# Designing a minibinder against adenylate cyclase type 10

The target was adenylate cyclase type 10 from Desmophyllum pertusum, with this sequence: MSVHGFVKIVEFWLLKLHDDGKNKQNEHEVHKALKRLKDALHHHPLFDARRLHLLAYHNLLRGKKDKCKAKLRKCCSRSKRMGLWLEVEWANKNMKEWFNDEKESEESEKGYQGTSMFTLPKPTRD

The starting binder was: DFYDLFEGLNDEGLEFADQSLVDFRDQILAKGVNLSKASNKEIKDLFSLMEKTFKKFAKGDKEKAAKKLKKAIDSFVKKFAN

The predicted pose of the binder on its target:
């Protein structure tokens, strides 16, 4: 099974959850996808940093901002130890986008150019 | 469910599947696709088509599988973009 493919499935269901808002069926699909990703990572610890990043986003969508930040910091720490500098850059960009004023964070992004990197959209306010 | 998408694929099929899913994600974000308008059936149907085209690609029917999948993704994105 492709770990990279499972990452994209989790990302899809998180984007679906973002668009739908709170929804038991979508939470179930996110949980199933995360479990599949975790199972696929059993012997591939280098990819656990991306899983932590996606867990952070899931917590953000559930309104658990402190847990989101904790997971993002853990993702950054593991990524730095493992030399996954693109993951660090993506996590830092998401941290700024999700918790900073939208105008304040734009200038720091000019030095980043990843072909497959993207910023996950922050939730719509209640 | 859709997590069976990768079952039985060779290396070429896995690479095609990953790139196809990356392209799909990128289009969703770039074109402002509203996934709340897509029913579970519509999503399930798309993932079922993806599974079939990944397997056809892996078995050597690469050009036709890639063209069919690209058309299906483009149609899905256009249907739910505003």
């Amino acid at each position: 099974m492709s770990v990279h493919g499972f990452v994209k499935i989790v990302e899809f269901w998180l984007l679906k959850l973002h668009d739908d808002g709170k929804n038991k069926q979508n939470e179930h699909e996110v949980h199933k996808a995360l479990k599949r990703l975790k199972d696929a990572l059993h012997h591939h610890p280098l990819f656990d940093a991306r899983r932590l990043h996606l867990l952070a986003y899931h917590n953000l969508l559930r309104g658990k901002k402190d847990k989101c930040k904790a997971k993002l910091r853990k993702c950054c720490s593991r990524s730095k130890r493992m030399g996954l500098w693109l993951e660090v850059e993506w996590a830092n960009k998401n941290m700024k986008e999700w918790f900073n004023d939208e105008k304040e964070s734009e200038e720091s992004e000019k030095g980043y150019q990843g072909t497959s990197m993207f910023t996950l959209p922050k939730p719509t306010r209640d | 469910d859709f997590y069976d998408l990768f079952e039985g694929l060779n290396d070429e099929g896995l690479e095609f599947a990953d790139q196809s899913l990356v392209d799909f994600r990128d289009q969703i974000l770039a074109k402002g696709v509203n996934l709340s308008k897509a029913s579970n059936k519509e999503i399930k149907d798309l993932f079922s088509l993806m599974e079939k085209t990944f397997k056809k690609f892996a078995k050597g029917d690469k050009e036709k599988a890639a063209k069919k999948l690209k058309k299906a993704i483009d149609s899905f994105v256009k249907k739910f973009a505003n």

Every structure and binding outcome described here was computed rather than measured.

## The first helix and its neighbours

Round 1 changed the binder's Y to F at position 3, in helix 1, along with N to M at position 40 and T to I at position 53, both in helix 3. Computed binding went up. Y3 had only grazed target F6 and R36, whereas F3 settled against both and also reached I9 and A33. N40 had brushed target Q25, while M40 lay against Q25 and W13. Position 53 made no lasting contact either way. Better hydrophobic packing was the likely explanation, though no single mutation could take the credit. This variant became the parent sequence.

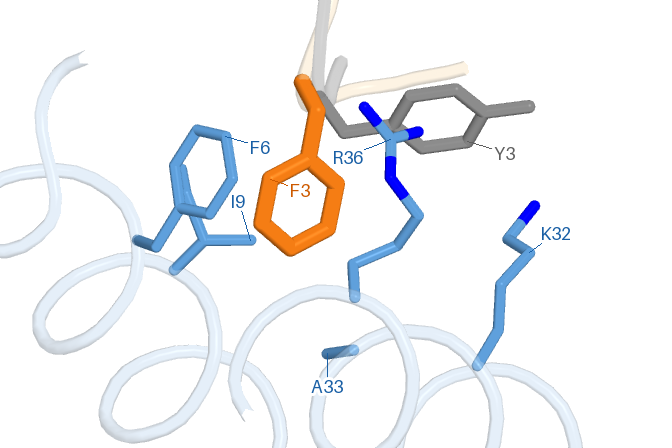
Y to F at position 3, with the old side chain in gray, the new one in orange, and target F6, I9, K32, A33 and R36 in blue. These views use one predicted model apiece and draw its polar contacts as dashes; the discussion ignores those that don't recur across predictions.

Round 2 combined F to W at position 3 with two mutations in helix 2, R to K at position 25 and I to F at position 28. It came out far behind in the prediction. Each new side chain kept its predecessor's partners: W3 the patch around target I9, K25 the salt bridge to target E11, and F28 the contact with target F12. Elsewhere, binder F6, D18 and L29 lost their contacts with target F6, H4 and L15, respectively. Perhaps the larger rings crowded the interface, but their effects were not separated.

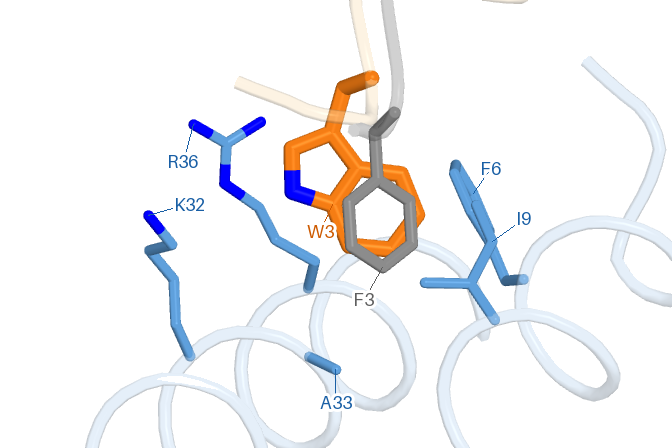
F to W at position 3, beside target F6, I9, K32, A33 and R36.

Round 3 tried D to Y at position 1, the binder's N-terminal residue, and predicted binding was reduced. D1 had formed a salt bridge with target R36, and the uncharged tyrosine found no stable partner. Binder R25 gained a contact with target F118, while binder F47 lost one with target I9. The missing charge pair was the simplest explanation.

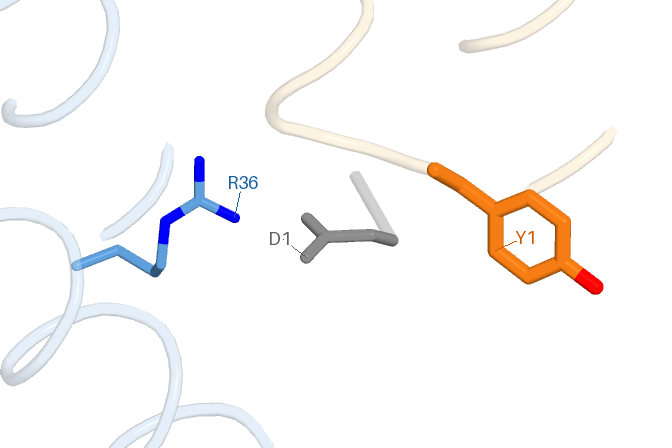
D to Y at position 1, shown with target R36.

Round 4 made the mutation D to W at position 1, which underperformed in silico. The salt bridge to target R36 disappeared again, with the same side effects at binder R25 and F47. A large ring needs a surface to rest on, and this end of the chain apparently offered it none.

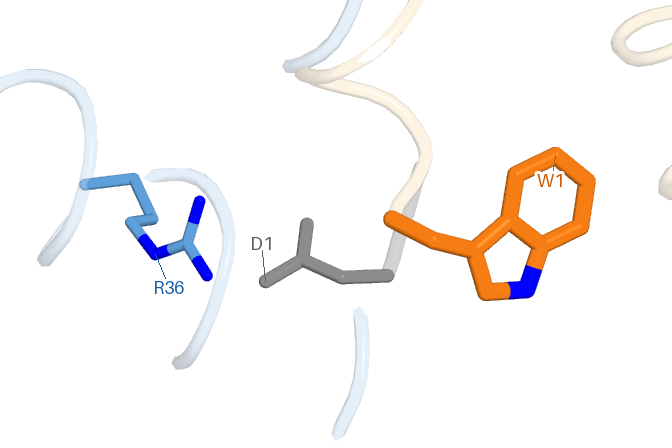
D to W at position 1, shown with target R36.

## The second helix and the adjoining loop

Round 5 changed R to V at position 25, in helix 2, and the variant came out ahead in the prediction. R25 had made a salt bridge with target E11, but it also held a positive charge near target K8. Valine gave up the bridge and nestled against K8, whose long hydrocarbon stem can suit a nonpolar neighbour. Binder D18 gained a contact with target S2, and binder L21 traded target K8 for G5. Relief of the repulsion, together with the new packing, probably outweighed the lost bridge. V25 joined the parent sequence.

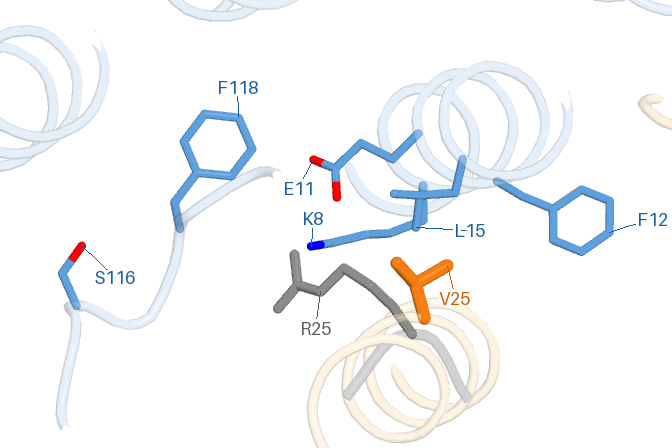
R to V at position 25, among target K8, E11, F12, L15, S116 and F118.

Round 6 brought together V to T at position 22 in helix 2, S to K at position 36 in the following loop, and L to S at position 69 in helix 4. Predicted binding was essentially unchanged. T22 rested on target K8 as valine had. K36 kept the contact with target D20, lost D19 and made a backbone hydrogen bond to target K16. Neither residue at position 69 engaged the target consistently. The interface seemed to have exchanged a few contacts for comparable ones, and the parent sequence stayed as it was.

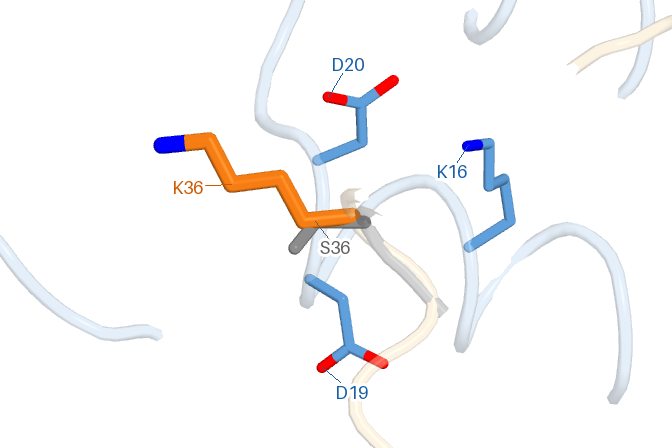
S to K at position 36, near target K16, D19 and D20.

Round 7 tested V to T at position 22 alone, and computed binding held about level. Threonine is branched like valine and similar in size, which probably let it keep the contact with target K8. New contacts appeared elsewhere, including a hydrogen bond from binder D18 to target S2, but they brought no clear benefit. The mutation was not kept.

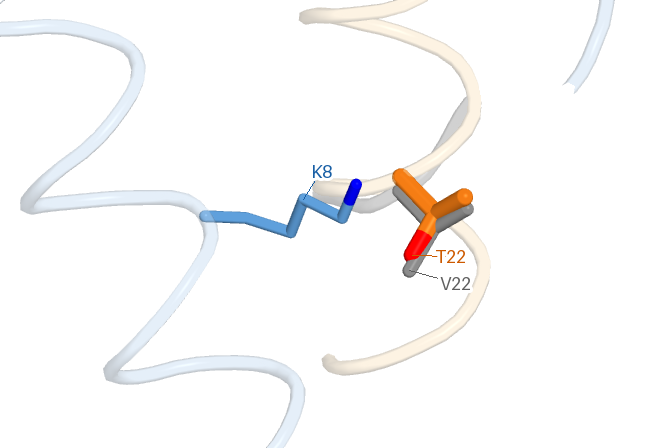
V to T at position 22, next to target K8.

Round 8 made F to Y at position 3, F to L at position 24 and V to R at position 25. It underperformed the parent sequence in silico. In helix 1, Y3 kept target F6 and R36 but lost I9 and A33, perhaps because its hydroxyl suited that nonpolar patch poorly. In helix 2, L24 still touched target F12, and R25 exchanged packing against target K8 for the bridge to E11. Restoring two starting residues gave a result consistent with rounds 1 and 5, although the smaller side chain at position 24 might also have contributed.

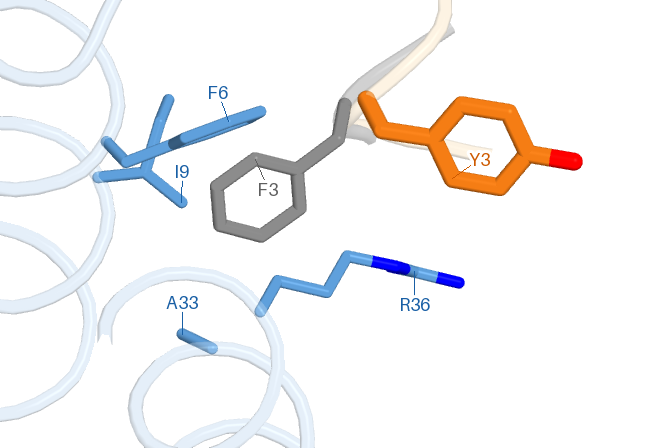
F to Y at position 3, beside target F6, I9, A33 and R36.

In round 9, the mutations were F to R at position 3, V to Q at position 22 and, in the loop, L to F at position 35. Computed binding went down. R3 left the hydrophobic patch and only skimmed target R36, a residue of the same charge. Binder D1 also lost its bridge to R36. Q22 touched target H4 as well as K8, while F35 preserved leucine's contacts with target F12, L15, K16 and D19, including the backbone hydrogen bonds. Position 3 was therefore the leading suspect, though it was not isolated.

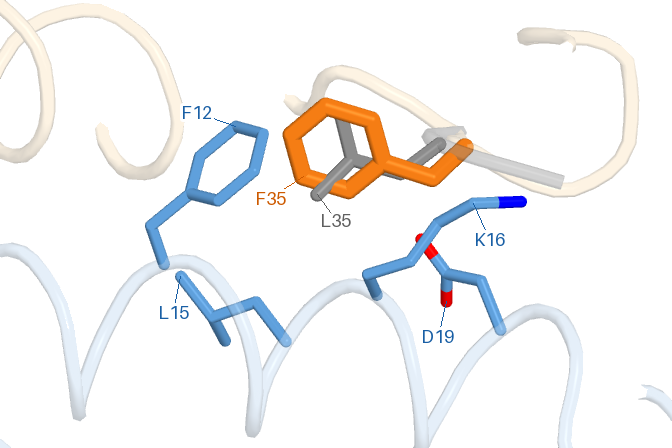
L to F at position 35, among target F12, L15, K16 and D19.

## The centre of the interface and its polar edges

Round 10 changed I to M at position 43, in helix 3, and predicted binding was reduced. Both side chains lay against target F12, W13 and K16, and binder D18 even gained a hydrogen bond to target S2, so the contacts did not explain the result. One possibility was that the stiffer, branched isoleucine fitted this site better than flexible methionine.

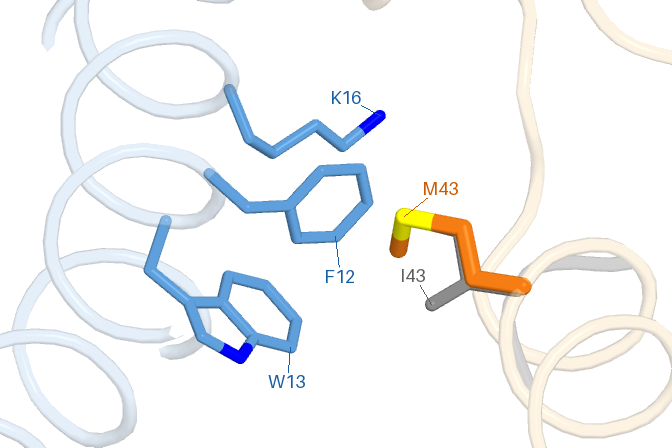
I to M at position 43, with target F12, W13 and K16.

With D to F at position 18, in helix 2, round 11 sent computed binding sharply down. D18 had sat against target S2 and H4 and formed a hydrogen bond with the backbone of target G5. Phenylalanine held on to none of these, and the binder moved to a different position on the target. Binder F6 lost target S2, and binder L21 lost target G5. Aspartate often suits the beginning of a helix, where backbone amides lack partners, and it plausibly anchored the binder there in a way a nonpolar ring could not.

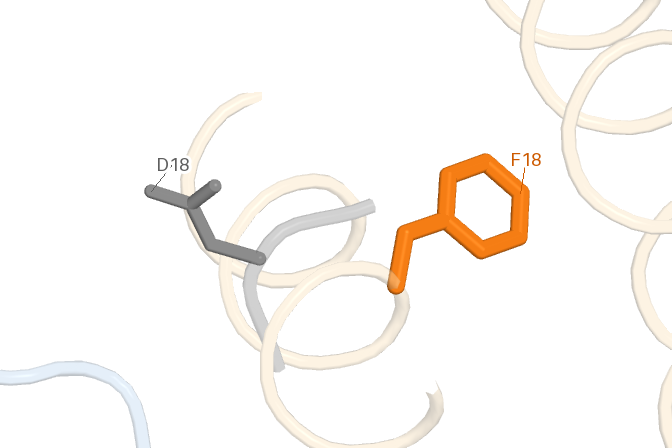
D to F at position 18, with the old binder laid onto the new pose and no target residue near enough to draw.

Round 12 took S to K at position 36 by itself, and it came out roughly even in the prediction. This loop residue touched target D19 and D20 before and after. Lysine might have been expected to pair with those acids, but no salt bridge appeared. The parent sequence kept its serine.

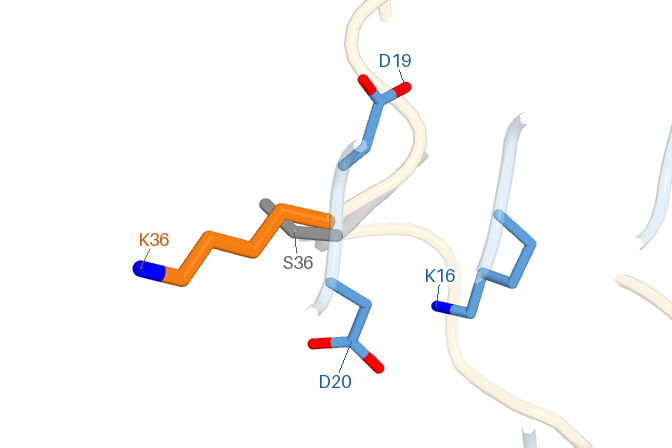
S to K at position 36, alongside target K16, D19 and D20.

Round 13 revisited D to W at position 1, now with V25 in the parent sequence, and the variant fell behind in the prediction. The bridge to target R36 was lost, and tryptophan had no regular partner. Nearby, binder F2 traded target W13 for I9, and binder F3 lost target F6 and I9. The apparent value of the terminal charge pair thus held in both backgrounds.

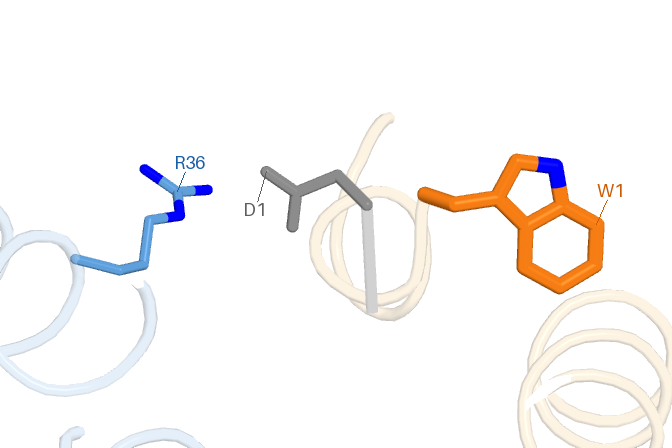
D to W at position 1, near target R36.

## The hydrophobic faces of the helices

Round 14 introduced L to F at position 5 and F to P at position 6, both in helix 1, plus V to K at position 33 in the loop. Predicted binding was greatly reduced. Binder F6 had covered target S2, G5, F6 and I9, and proline kept none of them. The binder sat differently, and its F3 lost target F6, A33 and R36. Position 5 went from brushing target I9 to resting on target M1 and F47, while position 33 still only grazed target D19. Proline both removed a ring and could have distorted the helix, making it a likely but unproven cause.

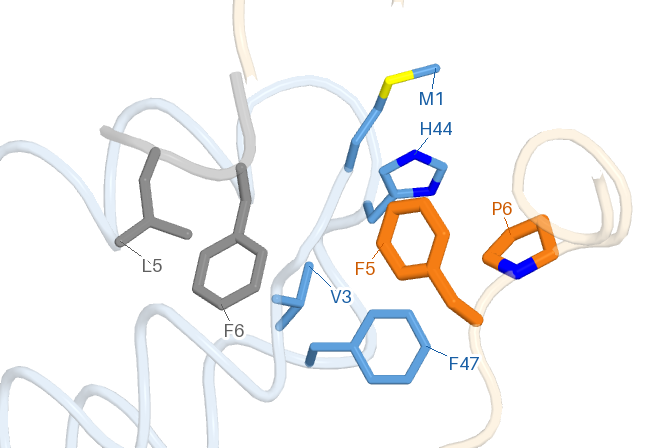
F to P at position 6 and L to F at position 5, with the old binder laid onto the new pose and target M1, V3, H44 and F47 drawn.

Round 15 tried L to H at position 21, in helix 2, and it underperformed in silico. Leucine had spanned target G5 and I9, whereas histidine reached only I9. Glycine leaves a hollow on a helix surface, and leucine probably filled it better than a flat, polar ring.

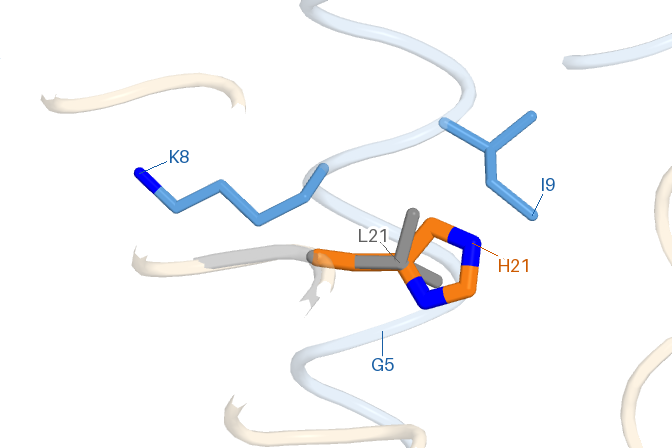
L to H at position 21, facing target G5, K8 and I9.

Round 16 combined L to F at position 14 and F to Q at position 24, in helix 2, with M to L at position 40, in helix 3. Computed binding dropped steeply. In the parent sequence, L14 had lightly touched target M1 and S2, F24 had leaned on target F12, and M40 had met target W13 and Q25. The variant could not be placed reliably on the target, so its contacts offered no explanation. Losing the ring beside target F12 might have mattered, but so might either other mutation.

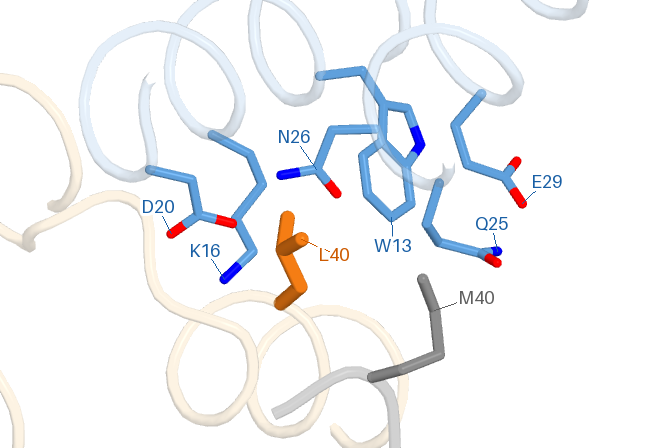
M to L at position 40, with the variant laid onto the earlier design's pose near target W13, K16, D20, Q25, N26 and E29.

Round 17 changed F to Y at position 2, in helix 1, with L to A at position 14 and L to F at position 29, in helix 2. It came out behind in the prediction. F2 had rested against target W13 and E29, and tyrosine lost both. A14 remained marginal near target S2, while F29 kept target L15 and added L120. Binder D1 also lost its bridge to target R36, and binder F6 lost target I9. The pattern suggested a loosened first helix, without establishing which mutation was responsible.

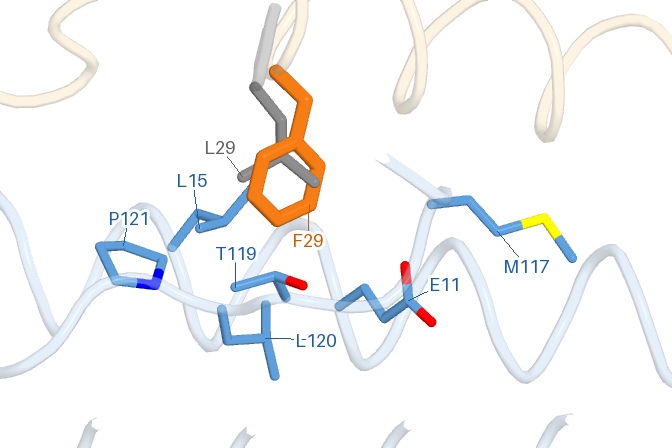
L to F at position 29, among target E11, L15, M117, T119, L120 and P121.

## The interface as a whole

The best design was the one from round 5, carrying Y to F at position 3, R to V at position 25, N to M at position 40 and T to I at position 53. Its predicted binding was greatly improved over the start, and its interface was modelled with confidence.

Its sequence was: DFFDLFEGLNDEGLEFADQSLVDFVDQILAKGVNLSKASMKEIKDLFSLMEKIFKKFAKGDKEKAAKKLKKAIDSFVKKFAN

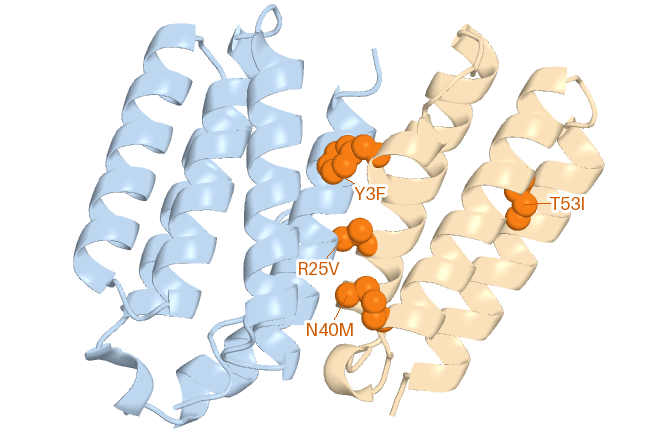
The whole final complex, with the target in pale blue, the binder in pale orange and side chains that differ from the start as orange spheres.

The predictions favored a binder that covered target F6, I9, F12, W13 and L15 with nonpolar side chains. In the best design, phenylalanines at binder positions 2, 3, 6, 24 and 47 did this together with L21, I28, L29, L35, M40 and I43. Single mutations supported leucine over histidine at position 21 and isoleucine over methionine at position 43. The case for F2, F3, F6, F24 and M40 rested on contacts and combined mutations, and was less certain.

Around that core, the predictions favored aspartate at binder position 1, paired with target R36, and at position 18, bonded to the backbone of target G5. At position 25 they preferred a small, neutral valine to arginine beside target K8, even at the cost of a salt bridge. The binder's loop added backbone hydrogen bonds to target K16 and D19, and there was room for threonine at position 22 or lysine at position 36.

The predictions argued against replacing either aspartate with an aromatic residue. More tentatively, they also disfavored proline in helix 1 and more polar or bulkier substitutes for the interface phenylalanines.